Interviewer: The target is the pyruvoyl-dependent arginine decarboxylase AaxB, with this sequence: MLFNTPDIYTLVSGISEGTSRLNAFDIAILNAGVGNTNLIKLSSILPPNTKFVNKIDYRRGSLVPIAYGSIVSDRKNETIAASVAIGITEEDGFGVIMEYSGVCTAEEARITVSKMAEDAIKHRKMVLKEIKSIAVEHKVENMGCAFCGVPMWYSEKL

The starting binder is: NYEKLLELLEKLLKLVEKYGGDPELKEIYEEIKSNPDLDADDINRLQYRFQKAYEKFIEKNKIKDPKFRKLLAEIFQAFDEVIIEFQQ

Structure prediction before any mutation:
């Protein structure tokens, strides 16, 4: 059975240190508030007629539609960053989600991902209403992760 | 974190005054200062306006002083921290 199109979304971020690459990712998504769910990665589309909400409280084991970016690194003192941006259009709130992560600062990531979102809307020949974005950086200690995402949900399941 | 954001923006406006000021950056600061009841959606919109206004200011004045970039990074972090507070 296919899921219905989500009608709410938010922006989340998390950083971590973990004992392995996957443990670091797991802890980062826990700190982002989505770690006790199964993330179903979307490509890039924010459905029309969605509403931004401050927070979504998921039941454990939920199947969560999400666009996200992440990076894991084991290079001590390396600064890693993750970011997402939503280019939201004038029409009906249809949007395009971009993610950027890499060895850089959160400032560099945010500028880059915002440009990517602007370009995505321009390429579609649509009118950009606004950009929503979030970025986070982490200086690696042993095995670090940075994560940002646009998780979605259904207002009727709250 | 709201007060921290205001403090950082005030520091930025002081630096900007050395280059003749910038009406758009001042307008964004005053909008935040005069509206303590802004929600996360409002803060996100102001963050993007700030980003675009700052980029125009840096380009117009050919700013290369690393003090500006350091302060920008702190301001972006403060915006995100205000948004995150709504999630707790």
């Amino acid at each position: 059975m296919l899921f219905n199109t989500p009608d709410i979304y938010t922006l989340v971020s998390g950083i971590s240190e973990g004992t392995s690459r996957l443990n670091a990712f797991d802890i980062a998504i826990l700190n982002a508030g989505v770690g006790n769910t199964n993330l179903i990665k979307l490509s890039s589309i924010l459905p029309p007629n969605t509403k931004f909400v401050n927070k979504i409280d998921y039941r454990r084991g939920s199947l969560v539609p999400i666009a996200y970016g992440s990076i894991v690194s084991d290079r001590k003192n390396e600064t890693i960053a993750a970011s997402v941006a939503i280019g939201i259009t004038e029409e009906d709130g249809f949007g395009v989600i971009m993610e950027y992560s890499g060895v850089c600062t959160a400032e560099e990531a945010r500028i880059t991902v915002s440009k990517m979102a602007e370009d995505a809307i321009k390429h579609r020949k649509m009118v950009l209403k606004e950009i929503k974005s979030i970025a986070v950086e982490h200086k690696v200690e042993n095995m670090g992760c940075a994560f940002c995402g646009v998780p979605m949900w259904y207002s009727e399941k709250l | 974190n709201y007060e921290k954001l205001l403090e950082l923006l005030e520091k930025l406006l002081k630096l900007v005054e050395k280059y003749g000021g910038d009406p758009e950056l001042k307008e964004i600061y005053e909008e935040i200062k005069s509206n303590p009841d802004l929600d996360a959606d409002d803060i996100n919109r102001l963050q993007y306006r700030f980003q675009k206004a700052y980029e125009k200011f840096i380009e117009k004045n050919k700013i290369k002083d690393p003090k500006f970039r350091k302060l920008l990074a702190e301001i972006f972090q403060a915006f995100d921290e205000v948004i995150i507070e709504f999630q707790q």

Designer: All structures and binding effects here are computed predictions, not laboratory measurements.

Interviewer: Does alanine in place of the binder's Val16 weaken binding?

Designer: No, it is predicted to strengthen it, and this becomes the working design. Neither side chain, in helix 1, makes steady contact with the target. Elsewhere, binder Gln47 gains a hydrogen bond to the backbone of target Ser133, and binder Arg69 settles against target Glu107. Any benefit is presumably indirect.

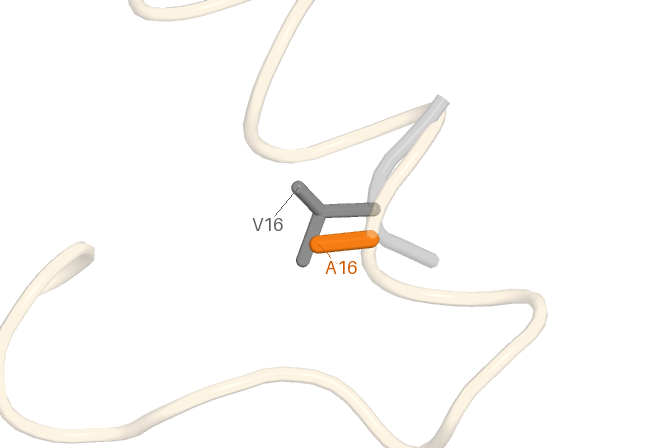
Alanine (orange) in place of binder Val16 (gray), with no target residue, otherwise shown in blue, near enough to draw. The close-ups each come from a single predicted structure, whose polar contacts are dashed; the text goes by what most predictions agree on, which may be fewer bonds.

Interviewer: Can a variant with glutamate in place of Asp41 out-bind the working design?

Designer: Yes, in the predictions it can, so the mutation stays. In binder helix 3, aspartate forms a salt bridge with target Lys132 but sits near the negative target Glu130. Glutamate keeps the bridge, escapes that like charge, and rests against target Phe52 and Lys132. Its extra reach probably places the charge better.

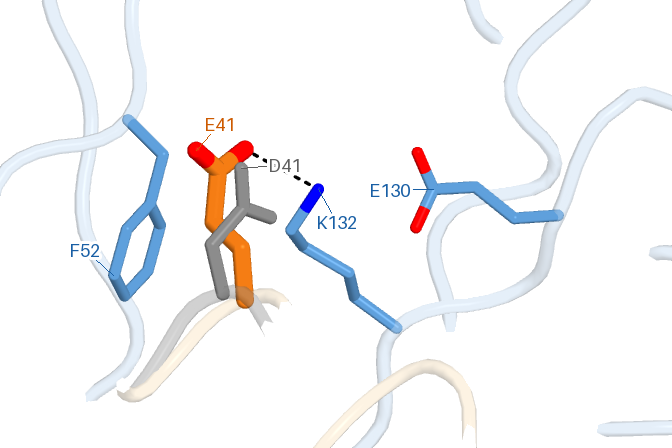
Glutamate in place of binder Asp41, with target Phe52, Glu130 and Lys132.

Interviewer: Does aspartate in place of binder Asn44 bring about stronger binding?

Designer: No, predicted binding weakens sharply, and the mutation is dropped. Asparagine, in helix 3, lies against target Lys132, whereas the variant cannot be placed reliably on the target. That leaves no contacts to interpret, though burying a charge near target Leu11 and Phe52 could be costly.

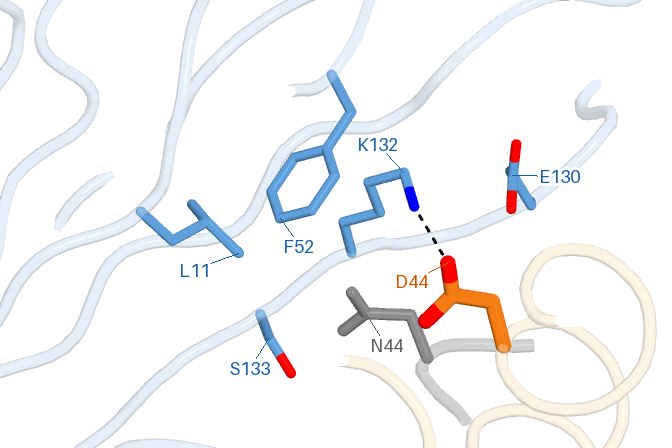
Aspartate in place of binder Asn44, with target Leu11, Phe52, Glu130 and Lys132.

Interviewer: Does phenylalanine in place of that same Asn44 weaken binding?

Designer: No, it greatly strengthens modelled binding and joins the working design. The ring keeps the contact with target Lys132 and adds target Leu11 and Phe52. Covering this hydrophobic patch seems to outweigh binder Phe86 easing away from target Asn54.

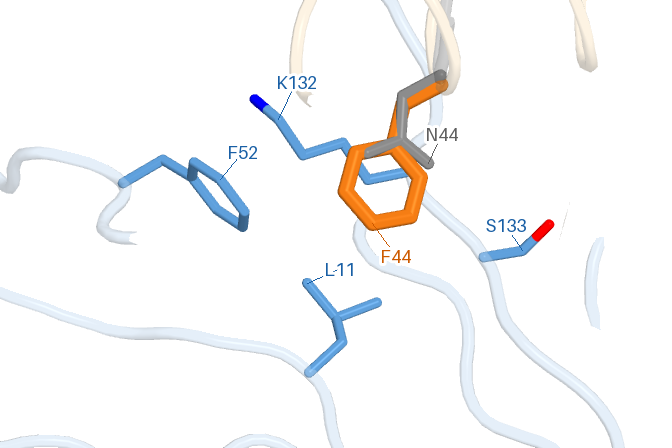
Phenylalanine in place of binder Asn44, with target Leu11, Phe52 and Lys132.

Interviewer: With valine in place of Phe86, can the binder outdo the working design?

Designer: No, the prediction is a tie, so phenylalanine stays. Both residues, near the end of helix 4, only graze target Asn54. Binder Gln87 gains contacts with target Thr10 and Asn54, while binder Asp80 loses its hydrogen bond to the backbone of target Ala135.

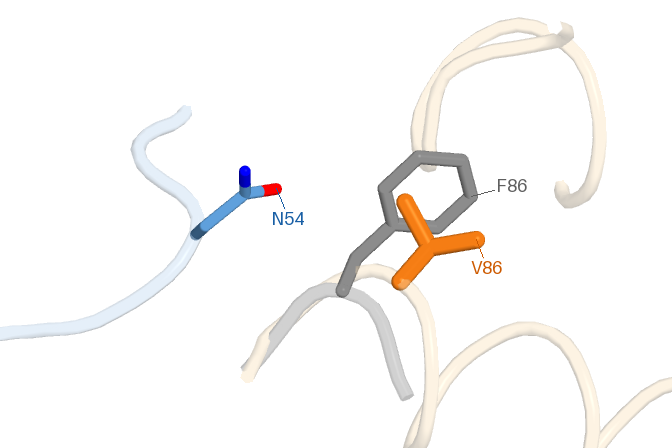
Valine in place of binder Phe86, with target Asn54.

Interviewer: Does glutamate in place of binder Asp80 give stronger binding?

Designer: No, binding is expected to weaken, so aspartate remains. In helix 4, either acid forms a salt bridge with target Arg110, touches target Ile134 and hydrogen-bonds to the backbone of target Ala135. Glutamate also presses against Ala135, while binder Gln47 rearranges and binder Arg45 ends up near the like-charged target Lys129. The longer side chain may hold its partners only by shifting the interface.

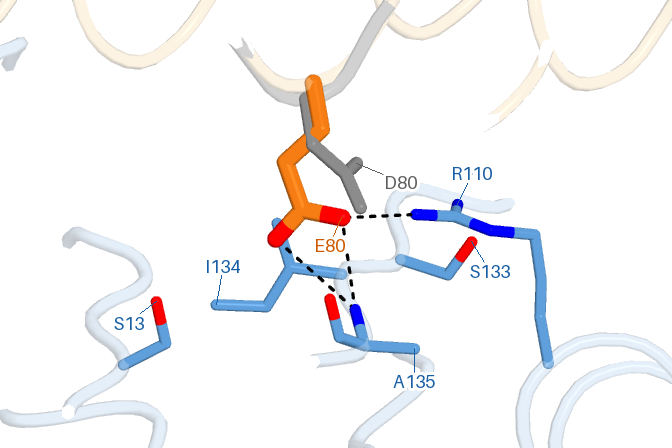
Glutamate in place of binder Asp80, with target Arg110, Ile134 and Ala135.

Interviewer: Does valine in place of Asp80 weaken the binder's hold?

Designer: Yes, the predicted loss is large, and valine is discarded. No dependable bound arrangement emerges. Valine's side chain can form neither the salt bridge to target Arg110 nor the hydrogen bond to target Ala135, which is a plausible cause.

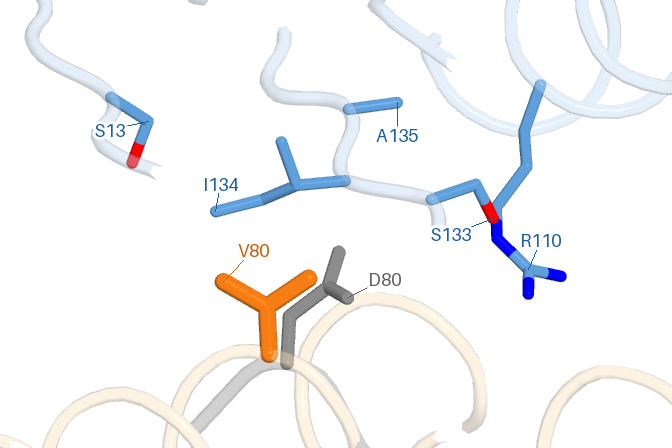
Valine in place of binder Asp80, with target Arg110, Ile134 and Ala135.

Interviewer: Can the variant with methionine in place of Phe86 out-bind the working design?

Designer: No, it ties in computed binding and is not kept. The flexible methionine skims target Asn54 just as the ring does. Binder Gln87 again picks up target Thr10 and Asn54, without evident benefit.

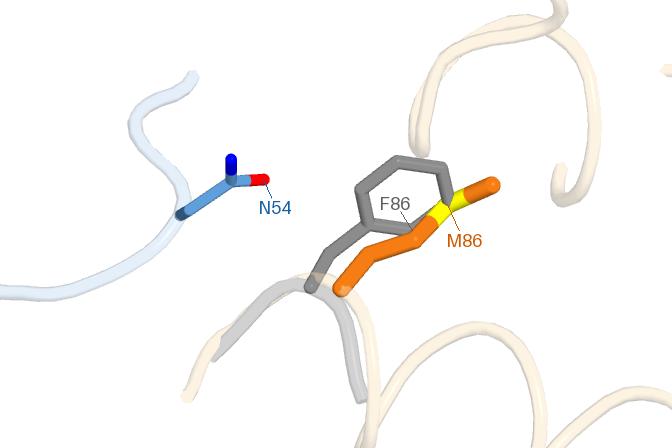
Methionine in place of binder Phe86, with target Asn54.

Interviewer: Does methionine in place of binder Tyr48 lead to tighter binding?

Designer: No, modelled binding is far weaker, so tyrosine stays. From helix 3, it hydrogen-bonds to target Glu118 and nestles against target Leu128 and Ile131. Methionine retains only Ile131, and binder Gln51 loses its hydrogen bond to target Ser114, among other shifts. Hydrophobic character alone appears insufficient here.

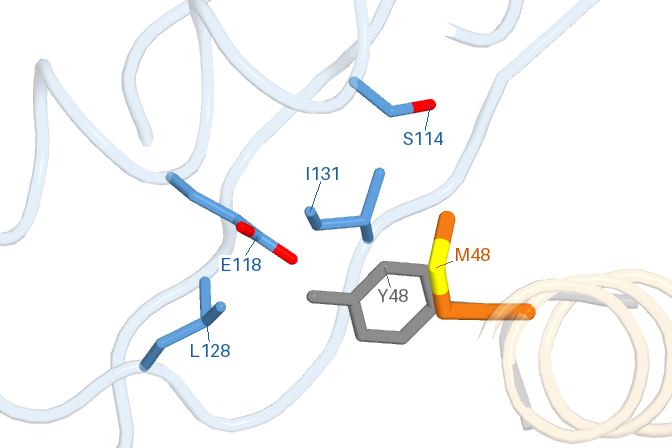
Methionine in place of binder Tyr48, with target Ser114, Glu118, Leu128 and Ile131.

Interviewer: Does lysine in place of binder Ala73 weaken binding?

Designer: No, predicted binding looks unaffected, and the working design keeps alanine. Both residues lean on target Glu107 from helix 4. Despite the opposite charges, lysine forms no salt bridge with it, which may be why it adds nothing.

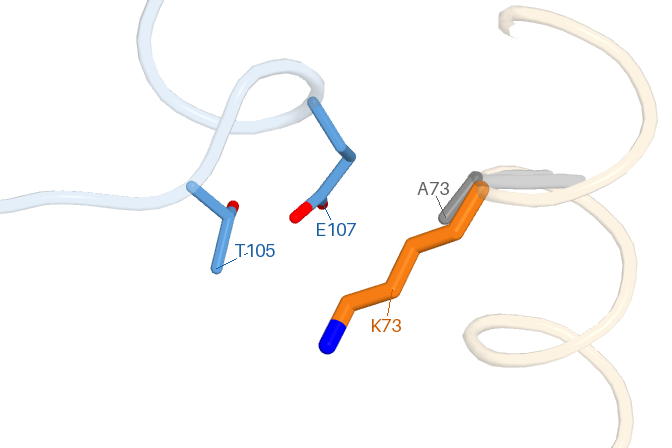
Lysine in place of binder Ala73, with target Thr105 and Glu107.

Interviewer: Can a binder with alanine in place of Gln87 beat the working design?

Designer: No, they are predicted to bind about equally, so glutamine remains. Its hydrogen bond from the tip of helix 4 to the backbone of target Leu11 disappears, and alanine merely brushes target Asn54 and Lys55. Binder Phe86 may compensate by settling onto Asn54 and hydrogen-bonding to it through its own backbone.

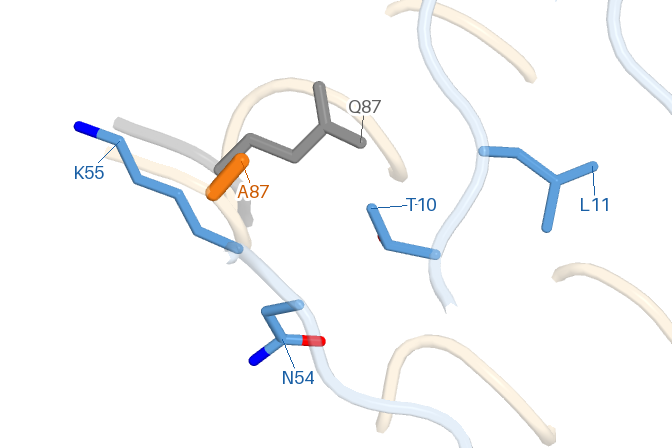
Alanine in place of binder Gln87, with target Leu11, Asn54 and Lys55.

Interviewer: Does arginine in place of binder Tyr48 bring about stronger binding?

Designer: No, computed binding falls steeply, and this step is not carried forward. Arginine forms a salt bridge with target Glu118 and touches target Ile131, but loses target Leu128. Meanwhile, binder Lys52 loses its own bridge to Glu118. The variant seems to trade one bridge for another while giving up the ring's fit.

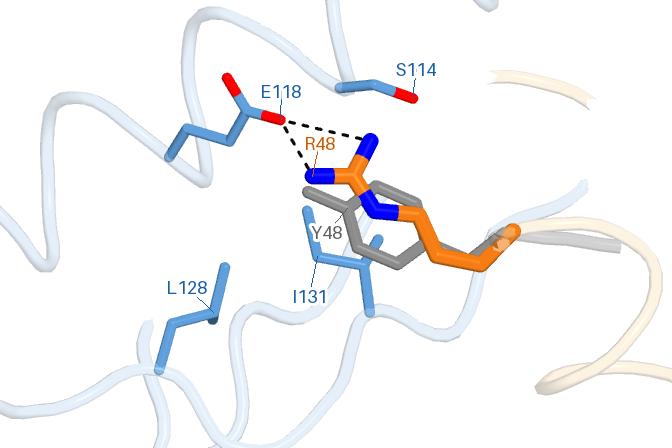
Arginine in place of binder Tyr48, with target Glu118, Leu128 and Ile131.

Interviewer: Is binding weakened by proline in place of binder Phe76?

Designer: Yes, according to the prediction, so phenylalanine stays. Its ring lies across target Glu107 and Arg110, while proline reaches only Arg110. Binder Arg69 also stops packing against Glu107, although binder Ile84 gains target Ile134. Besides covering less surface, proline lacks a backbone amide hydrogen and may distort helix 4.

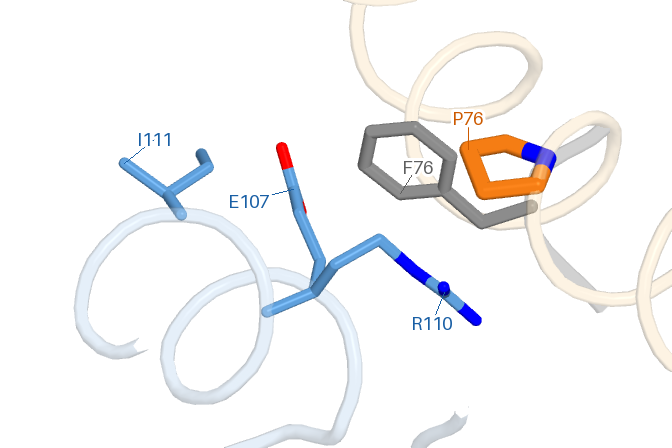
Proline in place of binder Phe76, with target Glu107, Arg110 and Ile111.

Interviewer: Can the variant with leucine in place of Phe86 out-bind the working design?

Designer: No, it comes out level in the predictions and is set aside. Leucine, too, hardly meets target Asn54, and binder Gln87 again gains target Thr10 and Asn54. Position 86 seems too peripheral for the choice among these hydrophobic residues to matter.

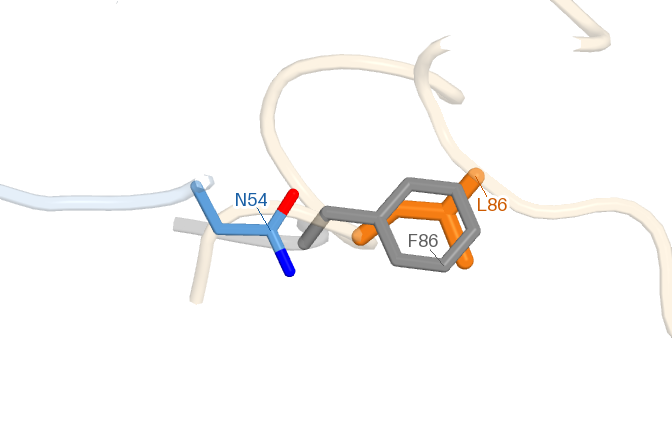
Leucine in place of binder Phe86, with target Asn54.

Interviewer: Does glutamine in place of binder Leu72 produce stronger binding?

Designer: No, predicted binding weakens, so leucine is retained. Both touch target Glu107 from helix 4. Binder Gln47 swaps packing for a hydrogen bond at target Arg110 and releases target Ser133. Those contacts do not clearly explain the loss, though a nonpolar side chain may sit better here.

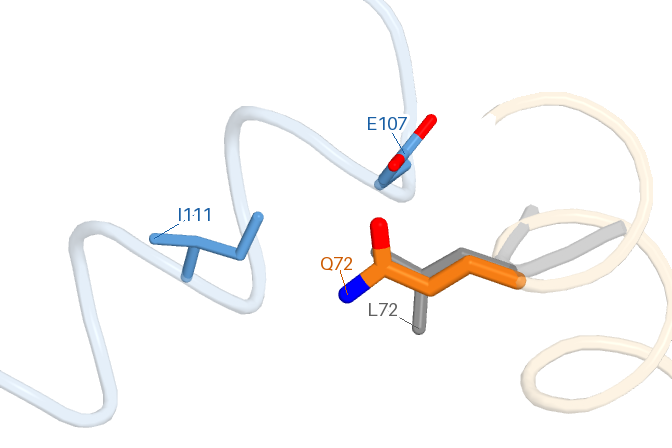
Glutamine in place of binder Leu72, with target Glu107 and Ile111.

Interviewer: Does threonine in place of binder Gln47 weaken binding?

Designer: No, modelled binding is about the same, and glutamine stays. The shorter threonine, in helix 3, loses the hydrogen bond to target Ser133 and scarcely reaches target Arg110, while binder Tyr48 gains packing against target Glu118. This suggests that Gln47's shifting contacts are not the main cause of the losses in earlier steps.

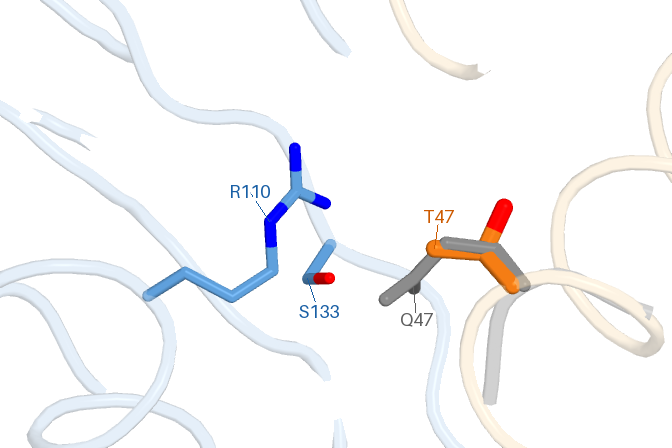
Threonine in place of binder Gln47, with target Arg110 and Ser133.

Interviewer: Does asparagine in place of binder Asp80 make binding stronger?

Designer: No, it is predicted to weaken, and the mutation is dropped. Asparagine keeps the hydrogen bond to the backbone of target Ala135, but loses target Ile134 and exchanges the salt bridge with target Arg110 for a hydrogen bond. The two residues are similar in size, so the charge probably matters.

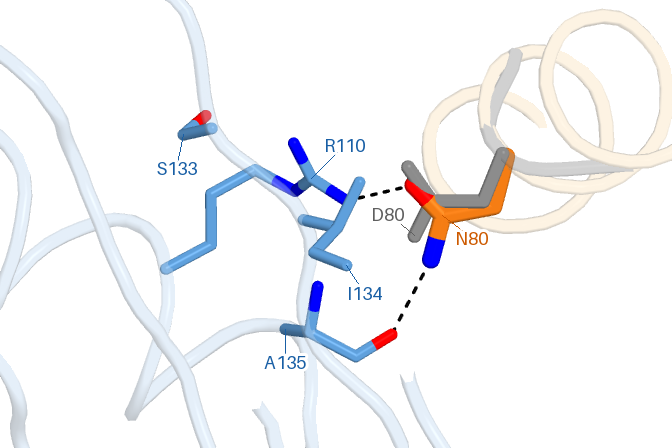
Asparagine in place of binder Asp80, with target Arg110, Ile134 and Ala135.

Interviewer: Which design comes out best overall?

Designer: The one with alanine in place of Val16, glutamate in place of Asp41 and phenylalanine in place of Asn44. It is predicted to bind far better than the start, and its sequence is: NYEKLLELLEKLLKLAEKYGGDPELKEIYEEIKSNPDLDAEDIFRLQYRFQKAYEKFIEKNKIKDPKFRKLLAEIFQAFDEVIIEFQQ

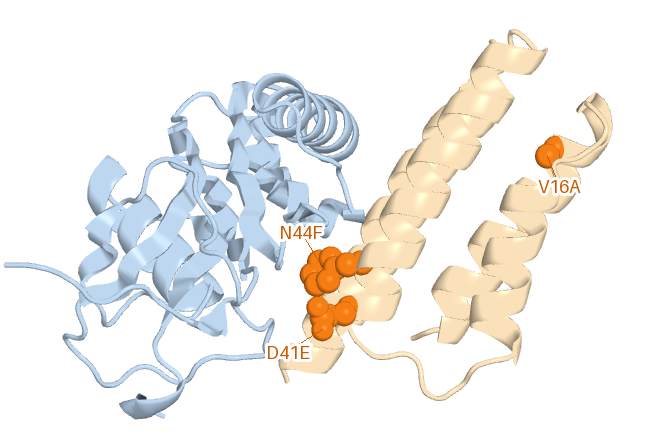
The final complex, with the target pale blue, the binder pale orange, and binder side chains Ala16, Glu41 and Phe44 as orange spheres.

Interviewer: What does this target want from a binder?

Designer: The predictions favor an interface carried by binder helices 3 and 4. On helix 3, they favor phenylalanine at 44 to cover target Leu11 and Phe52, and glutamate at 41 to pair with target Lys132. Tyrosine at 48 supplies both a hydrogen bond to target Glu118 and a ring against target Leu128 and Ile131.

On helix 4, they favor aspartate at 80, whose charge and short length both seem to suit target Arg110 and the Ala135 backbone, along with leucine at 72 and phenylalanine at 76 against target Glu107. Away from the interface, alanine is preferred to valine at binder position 16. Binder positions 47, 73, 86 and 87 tolerate the mutations tried, without gain.

In the binder, the predictions argue most strongly against aspartate at 44, methionine or arginine at 48, and valine at 80. They also disfavor glutamine at 72, proline at 76, and lengthening or neutralizing the acid at 80.